A nanobody against a bacterial Hpt domain

A phenylalanine on one of the target's helices is the landmark of this site. It lies among leucines, a methionine and an isoleucine, with acidic residues and serines around them. The target is an Hpt domain-containing protein from a Bacteroidales bacterium, and the sequence may represent just one domain.

Target sequence: MNRKFKYVKLSYLKELSEESNDFIAEMINIFIRQVPVYITNMNKYLKDRNYEALNREAHTAKSSAMVFNMEETAEILKEIELTANDNNRNSISALISKAGNELNLACRELTDYLSEITNS

Starting nanobody: QVQLVESGGGLVQAGGTLKLSCAASGSTFNILLEAWYRQAPGKQRELVASITSNDKTDYADSVKGRFTISKDNAENTLYLRMNSLKPEDTAVYYCKAIKLVGMVLHEYWGQGTQVTVSS

Computed backbone of the complex, before any changes:
């Protein structure tokens, strides 16, 4: 596993909490639990043509990515949030897949980091 | 959305005790981290003590064994009990809370309360 993050940065959370490992771990656990829900829901809402719900889900997923400084992923989620409609469904599906892959890889990085700070 | 008001500061002799309070009002749901900071004249603000929503505490080395952070969820109040005070503890003490709303973290600060420890 990569001790150096490829997708995430913890600088925001560390600065905010004065490097509280317990606070950072709580935020990581929230993120890991929510990412599968974001991906499932975005795909479902796109399939159902429910763009209002899709926009809300993409917005929340973007906020989660920003907590971990995932700037490129956040831009993908922002594009989904702002542009999804009946005319671009295939393009939006590809963006969901790309953001979802990046979010899943971030979860793996954070899981490895979490085991390091809890196992000493 | 959350307002924090510190109280309990004042002038005390070295070796004395003070108890600081930070009353929280407004929407206090989902506060994940609460902390006391202090800033001495000419110095940078520094963490003194923190407590998470799961009651895990942390202390700056300079105050370990002398200071105790605690909270009363029924009164929405954060405390700092300061024993064995030293002149170097002289500072403005600030209360901080971090709240999670819709995966956005919000940081709130109080106005500060002065603690002066005379030798």
């Amino acid at each position: 596993m990569n001790r150096k993050f490829k997708y995430v940065k913890l600088s925001y959370l560390k600065e905010l909490s004065e490097e509280s490992n317990d606070f950072i771990a709580e935020m990581i656990n929230i993120f890991i639990r929510q990412v599968p829900v974001y991906i499932t829901n975005m795909n479902k809402y796109l399939k159902d043509r429910n763009y209002e719900a899709l926009n809300r889900e993409a917005h929340t997923a973007k906020s989660s990515a920003m907590v971990f400084n995932m700037e490129e992923t956040a831009e993908i989620l922002k594009e989904i949030e702002l542009t999804a409609n009946d005319n671009n469904r295939n393009s939006i599906s590809a963006l969901i897949s790309k953001a979802g892959n990046e979010l899943n890889l971030a979860c793996r990085e954070l899981t490895d980091y979490l085991s390091e700070i809890t196992n000493s | 959305q959350v307002q924090l008001v510190e109280s309990g500061g004042g002038l005390v002799q070295a070796g004395g005790t003070l108890k600081l309070s930070c009353a929280a009002s407004g929407s206090t749901f989902n506060i994940l981290l609460e902390a006391w900071y202090r800033q001495a004249p000419g110095k940078q603000r520094e963490l003194v003590a923190s407590i998470t929503s799961n009651d895990k505490t942390d202390y700056a080395d300079s105050v370990k064994g002398r200071f105790t952070i605690s909270k009363d969820n029924a009164e929405n109040t954060l405390y700092l009990r300061m024993n064995s005070l030293k002149p170097e503890d002289t500072a403005v003490y600030y209360c901080k809370a971090i709240k999670l709303v819709g995966m956005v973290l919000h940081e709130y600060w109080g106005q500060g309360t002065q603690v002066t420890v005379s030798s």

All structures and binding outcomes here are computed, with no measured affinities behind them. Numbering runs sequentially along each chain and follows no antibody scheme. Edited positions always belong to the binder.

At the start, the binder's L32 and L33 in CDR1 meet that phenylalanine, target F23. CDR2 faces target D22 and E26, while CDR3 covers a hydrophobic patch that includes target L16, F23, M27 and I30. Each trial is compared with the current lead, initially this starting design.

Trial 1 makes the edit N54->Y in CDR2, which is predicted to impair binding severely. Asparagine only grazes target E26, whereas tyrosine lies against it. The added contact brings no benefit, perhaps because a large, rigid ring suits this polar edge poorly.

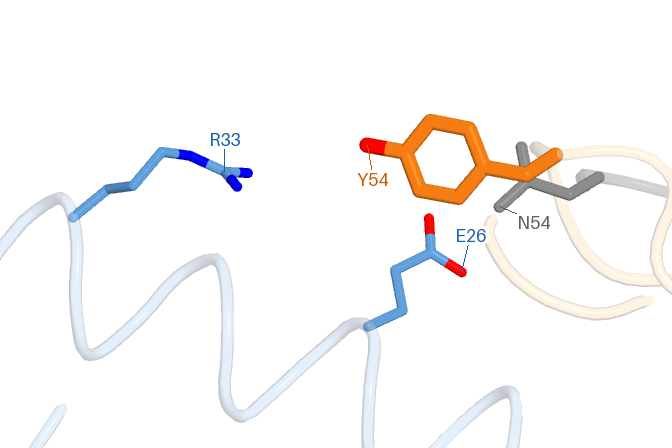
N54->Y beside target E26 and R33, with the old side chain gray, the new one orange and target residues blue. These views use one predicted model apiece and draw its polar contacts as dashes; the discussion ignores those that don't recur across predictions.

Trial 2 combines L33->I in CDR1 with V104->I in CDR3, and predicted affinity decreases sharply. L33 had rested on target S17 and F23, and V104 had brushed target S63, but the variant cannot be placed reliably. Isoleucine branches closer to the backbone than leucine and is larger than valine, so either edit could disturb the fit.

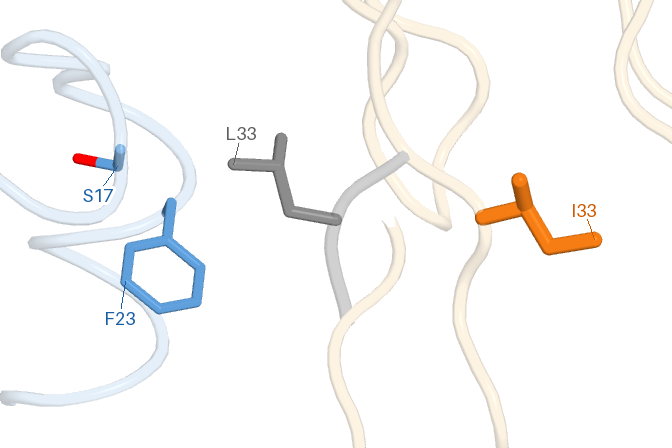
L33->I near target S17 and F23, overlaid on the lead's pose.

With G102->Q and L105->F, both in CDR3, trial 3 is far inferior by the score. Glutamine, like glycine, hardly reaches target S63. Phenylalanine keeps the leucine's contacts with target Y12, L16, F23 and M27 and adds L13 and V67, but binder L32 loses target F23. The ring may gain its contacts at the expense of packing elsewhere.

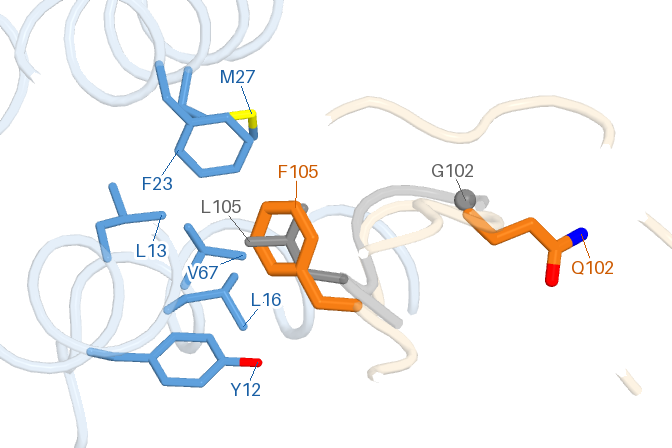
L105->F and G102->Q, with target Y12, L13, L16, F23, M27 and V67.

Trial 4 introduces L33->F in CDR1 and is predicted to improve binding. The ring retains target S17 and F23 and also reaches S20. A broad aromatic face plausibly covers the surface beside target F23 more fully than leucine does. F33 enters the current lead.

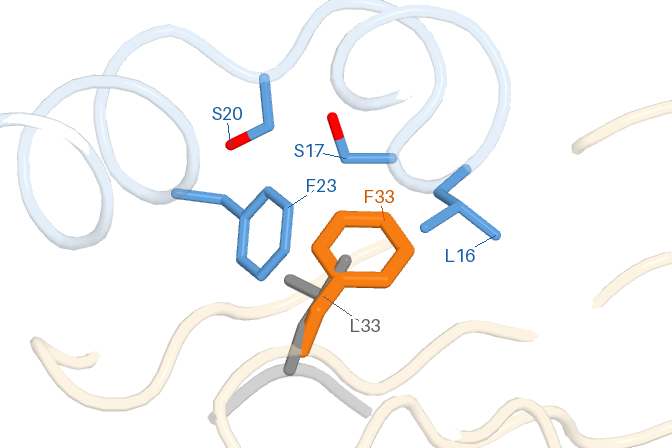
L33->F among target L16, S17, S20 and F23.

In trial 5, N54->L in CDR2 accompanies G102->E in CDR3, and the modelled interface improves. Leucine touches target E26 as lightly as asparagine did, and glutamate skims target S63, where glycine had no consistent partner. Binder T52 now meets target F23, suggesting a small shift of CDR2. These contacts do not reveal which edit helps, and both are carried forward.

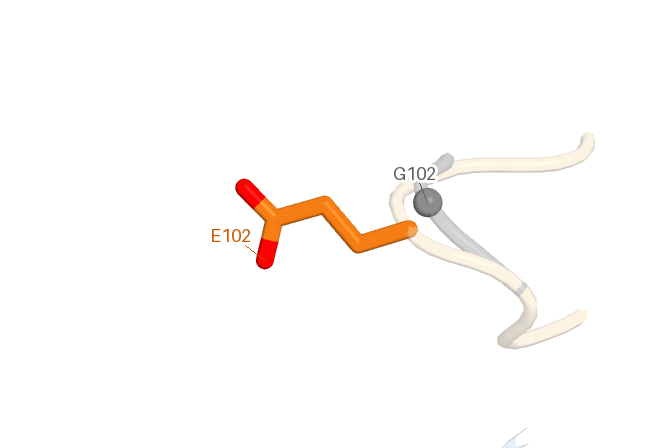
G102->E, with no target residue close enough to be drawn.

Trial 6 pairs T52->N in CDR2 with K96->L in CDR3 and is predicted to weaken binding greatly. T52 had lain against target D22 and F23, while K96 donated a hydrogen bond to the backbone of target L16. Leucine's side chain cannot make that bond, and asparagine lacks threonine's methyl group. Either loss might explain why no dependable pose emerges.

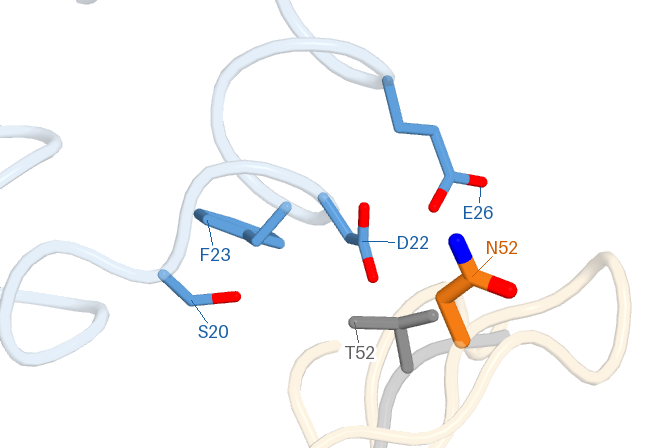
T52->N with target S20, D22, F23 and E26.

The edits of trial 7 are F33->A in CDR1 and L100->M in CDR3; the modelled interface deteriorates badly. The binder's position becomes uncertain. Alanine removes the ring that covered target S17 and F23, seemingly a greater change than exchanging hydrophobic chains beside target M27.

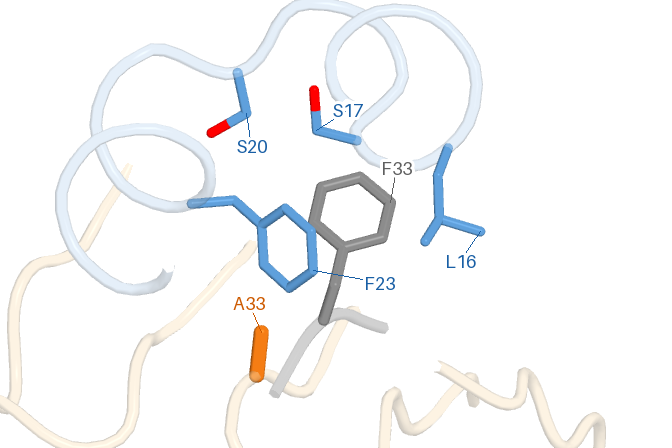
F33->A with target L16, S17, S20 and F23.

Trial 8, with K56->E in CDR2 and L105->N in CDR3, is predicted to impair binding heavily. No convincing complex results, and both edits are suspect. Glutamate would bring a like charge to target D22, and asparagine would put a polar amide where leucine met target Y12, L16, F23 and M27.

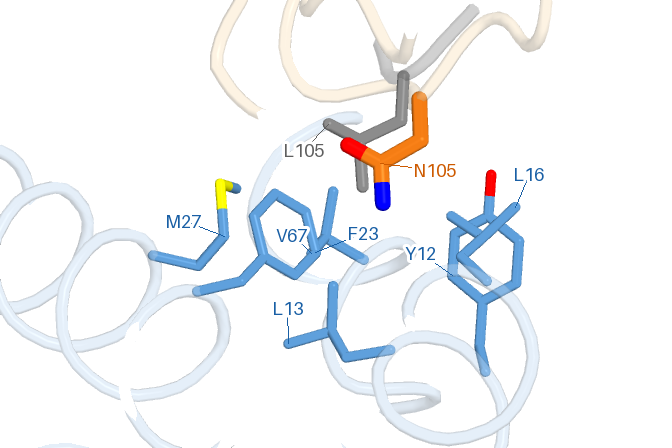
L105->N overlaid on the lead's pose, with target Y12, L13, L16, F23, M27 and V67.

For trial 9, S53->E in CDR2 joins E102->T in CDR3, and predicted affinity decreases steeply. Serine's hydrogen bond to target E26 gives way to two carboxylates close together, a likely source of repulsion. Threonine at 102 only brushes target T60 and S63, and a new contact between binder T52 and target E26 does not compensate.

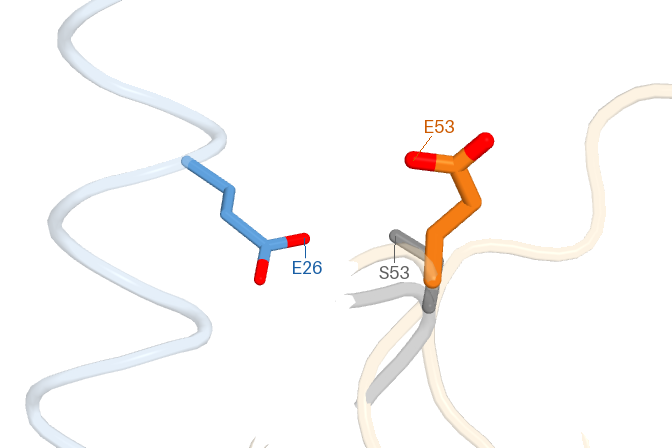
S53->E next to target E26.

Trial 10 applies L32->R in CDR1 and I98->F in CDR3 and is much inferior by the score. Both original residues rested on target F23, with I98 also on target L16. A long charged chain and a larger ring may crowd this patch, though the pose is too uncertain to tell.

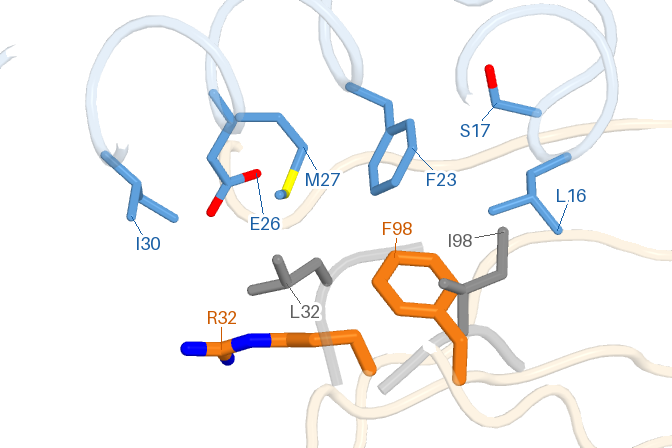
L32->R and I98->F overlaid on the lead's pose, with target L16, F23, E26, M27 and I30.

Trial 11 takes K56->R in CDR2 with I98->T in CDR3 and is predicted to weaken binding markedly. Arginine preserves the positive charge near target D22, but threonine offers less hydrocarbon and a hydroxyl to target L16 and F23. The model finds no settled placement.

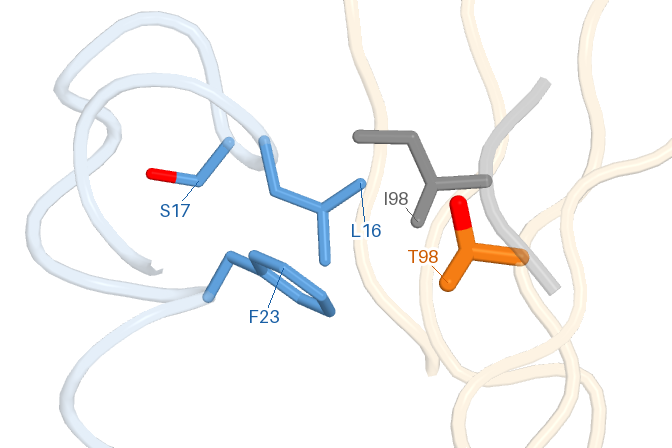
I98->T with target L16, S17 and F23.

Trial 12 brings L32->Q in CDR1 and S53->G in CDR2, and predicted affinity increases. Glutamine trades leucine's packing on target F23 for light contact with F23, E26 and I30. Glycine bonds to target E26 through its backbone, replacing serine's hydrogen bond. Binder T52 gains contact with that glutamate, while binder L105 loses target Y12. Removing the serine side chain may let CDR2 settle closer, although the edits are not tested apart. Both join the current lead.

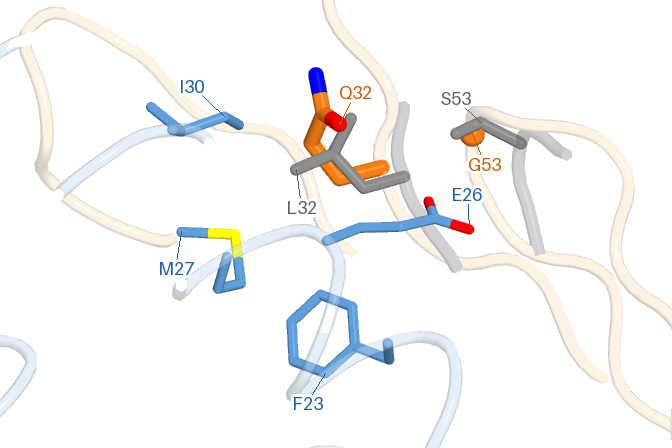
L32->Q and S53->G with target F23, E26, M27 and I30.

Under F33->K in CDR1 and L105->F in CDR3, in trial 13, the modelled interface deteriorates drastically. No trustworthy pose remains. Lysine replaces the ring beside target F23 with a flexible, charged chain. Phenylalanine at 105, facing target L16, F23 and M27, also featured in unfavorable trial 3, so either edit may contribute.

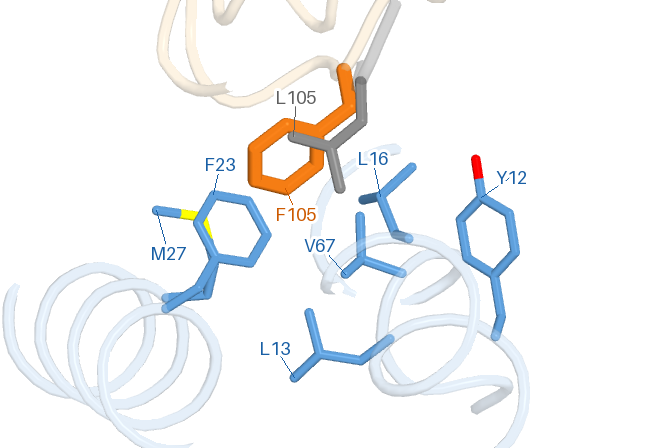
L105->F with target Y12, L13, L16, F23, M27 and V67.

Trial 14 changes CDR2 through G53->R and L54->I and is predicted to impair binding profoundly. In the current lead, both positions hydrogen-bond to target E26 through their backbones. Arginine might seem a natural partner for glutamate, yet the variant has no reliable placement. Its bulk, or isoleucine's branching, may disrupt the loop shape those bonds require.

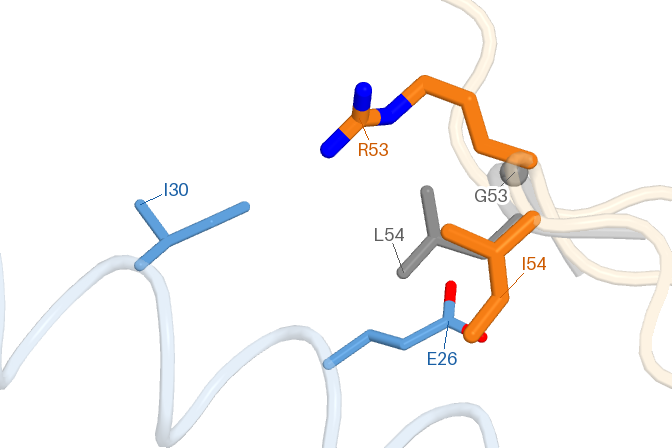
G53->R and L54->I overlaid on the lead's pose, with target E26 and I30.

Trial 15 tests K56->R alone in CDR2, and predicted affinity is essentially unchanged. Arginine lies against target D22 as lysine does, with the same charge. This points to I98->T as the likelier cause in trial 11, although the lead has since changed. Lysine stays.

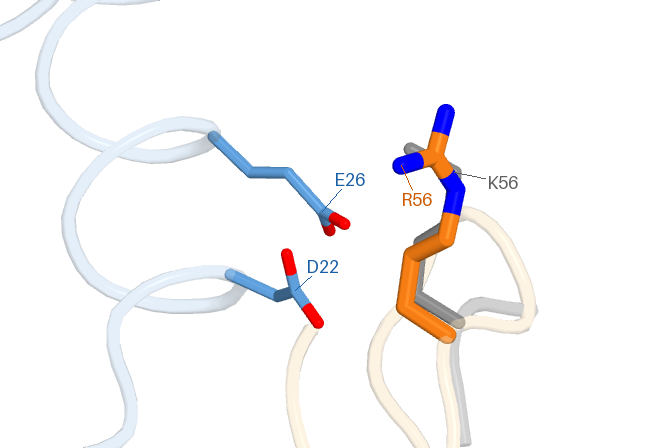
K56->R with target D22 and E26.

Trial 16 couples T52->V and K56->Q in CDR2 and falls far below the current lead by the score. T52 had contacted target D22, F23 and E26, hydrogen-bonding to the last. Valine keeps its shape but lacks the hydroxyl, while glutamine removes the charge beside target D22. Either could account for the unresolved pose.

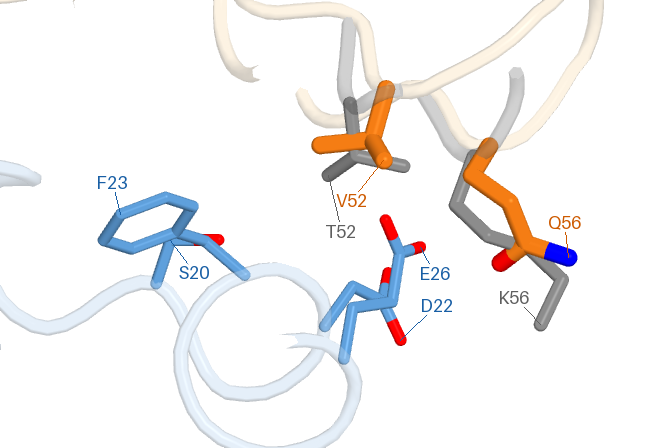
T52->V and K56->Q overlaid on the lead's pose, with target S20, D22, F23 and E26.

With L100->M and V104->S in CDR3, trial 17 leaves predicted binding about level. Position 100 moves from target M27 to I30, and serine turns a glancing contact with target S63 into a hydrogen bond. Binder L105 loses target M27 but gains a backbone hydrogen bond to Y12, while binder Q32 and E107 pick up target M27 and L16, respectively. Gains and losses appear to cancel, and neither edit is kept. Methionine's tolerance here casts suspicion on F33->A in trial 7.

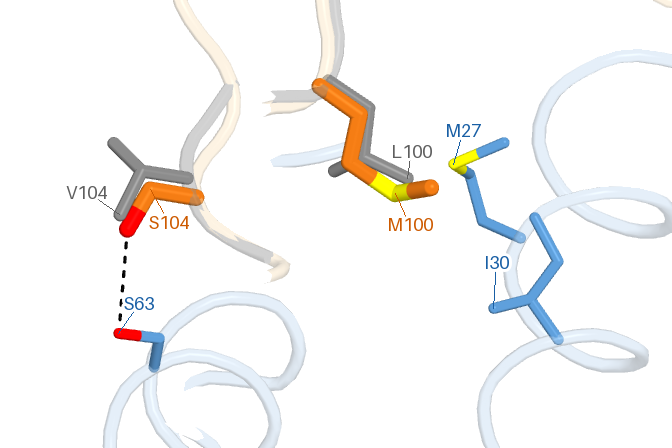
L100->M and V104->S with target M27, I30 and S63.

Trial 18 makes the single edit E102->R in CDR3, and predicted affinity decreases dramatically. The glutamate had only skimmed target S63, so its contacts do not explain the loss of a credible pose. Arginine's length or its positive charge, near the target's own R56, may be responsible.

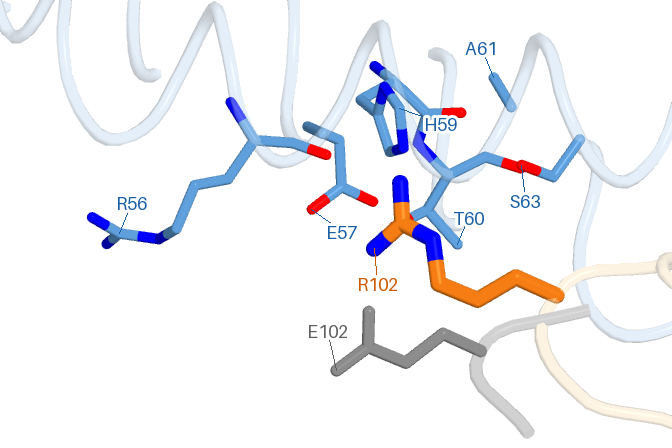
E102->R overlaid on the lead's pose, with target R56, E57, H59, T60 and S63.

Trial 19 combines L54->Y in CDR2 with M103->Q in CDR3 and is predicted to weaken binding. Tyrosine still touches target E26, but the backbone bonds from positions 53 and 54 disappear. Glutamine hydrogen-bonds to target Q34 and keeps S63, while giving up methionine's contacts with I30 and S64. Binder L100 and L105 both lose target M27, which binder Q32 gains. The new contacts apparently cannot repay these losses, and the current lead stands.

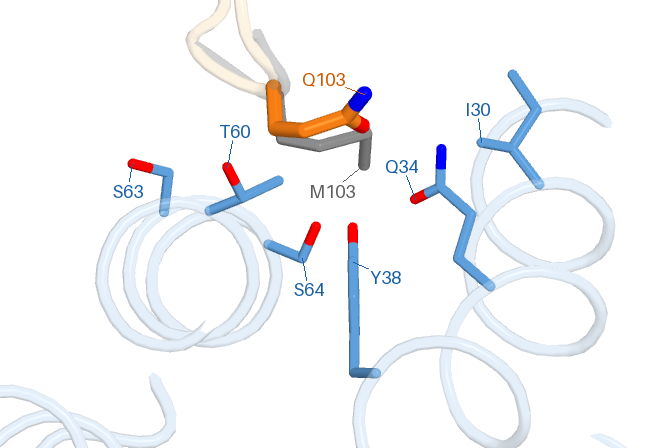
M103->Q with target I30, Q34, Y38, T60, S63 and S64.

The best design is that of trial 12, carrying L32->Q, L33->F, S53->G, N54->L and G102->E. It is far superior to the start by the score, and its interface is modelled with confidence.

Final nanobody: QVQLVESGGGLVQAGGTLKLSCAASGSTFNIQFEAWYRQAPGKQRELVASITGLDKTDYADSVKGRFTISKDNAENTLYLRMNSLKPEDTAVYYCKAIKLVEMVLHEYWGQGTQVTVSS

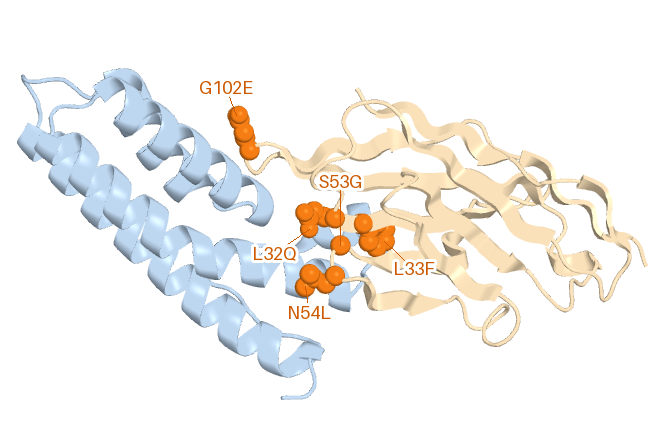
The final complex, with the target pale blue, the binder pale orange and side chains that differ from the start as orange spheres.

The predictions favor hydrophobic cover over target L16, F23, M27 and I30. Binder F33 supplies an aromatic ring, the one gain traced to a single edit, and I98, L100, M103 and L105 supply nonpolar, nonaromatic chains. Variants with polar residues or larger rings at 98 or 105 fare poorly, though always alongside another edit.

At the polar rim, the predictions favor threonine at 52, glycine at 53 and leucine at 54, which hold target E26 through side-chain and backbone hydrogen bonds. Lysine or arginine suits position 56 beside target D22. K96 bonds to the backbone of target L16, and framework Y37 and L47 rest on target E18. The changes to avoid are tyrosine at 54, arginine at 102 and, less certainly, acidic residues facing target D22 or E26. Extra contacts seem to help only when the existing packing and hydrogen bonds largely survive.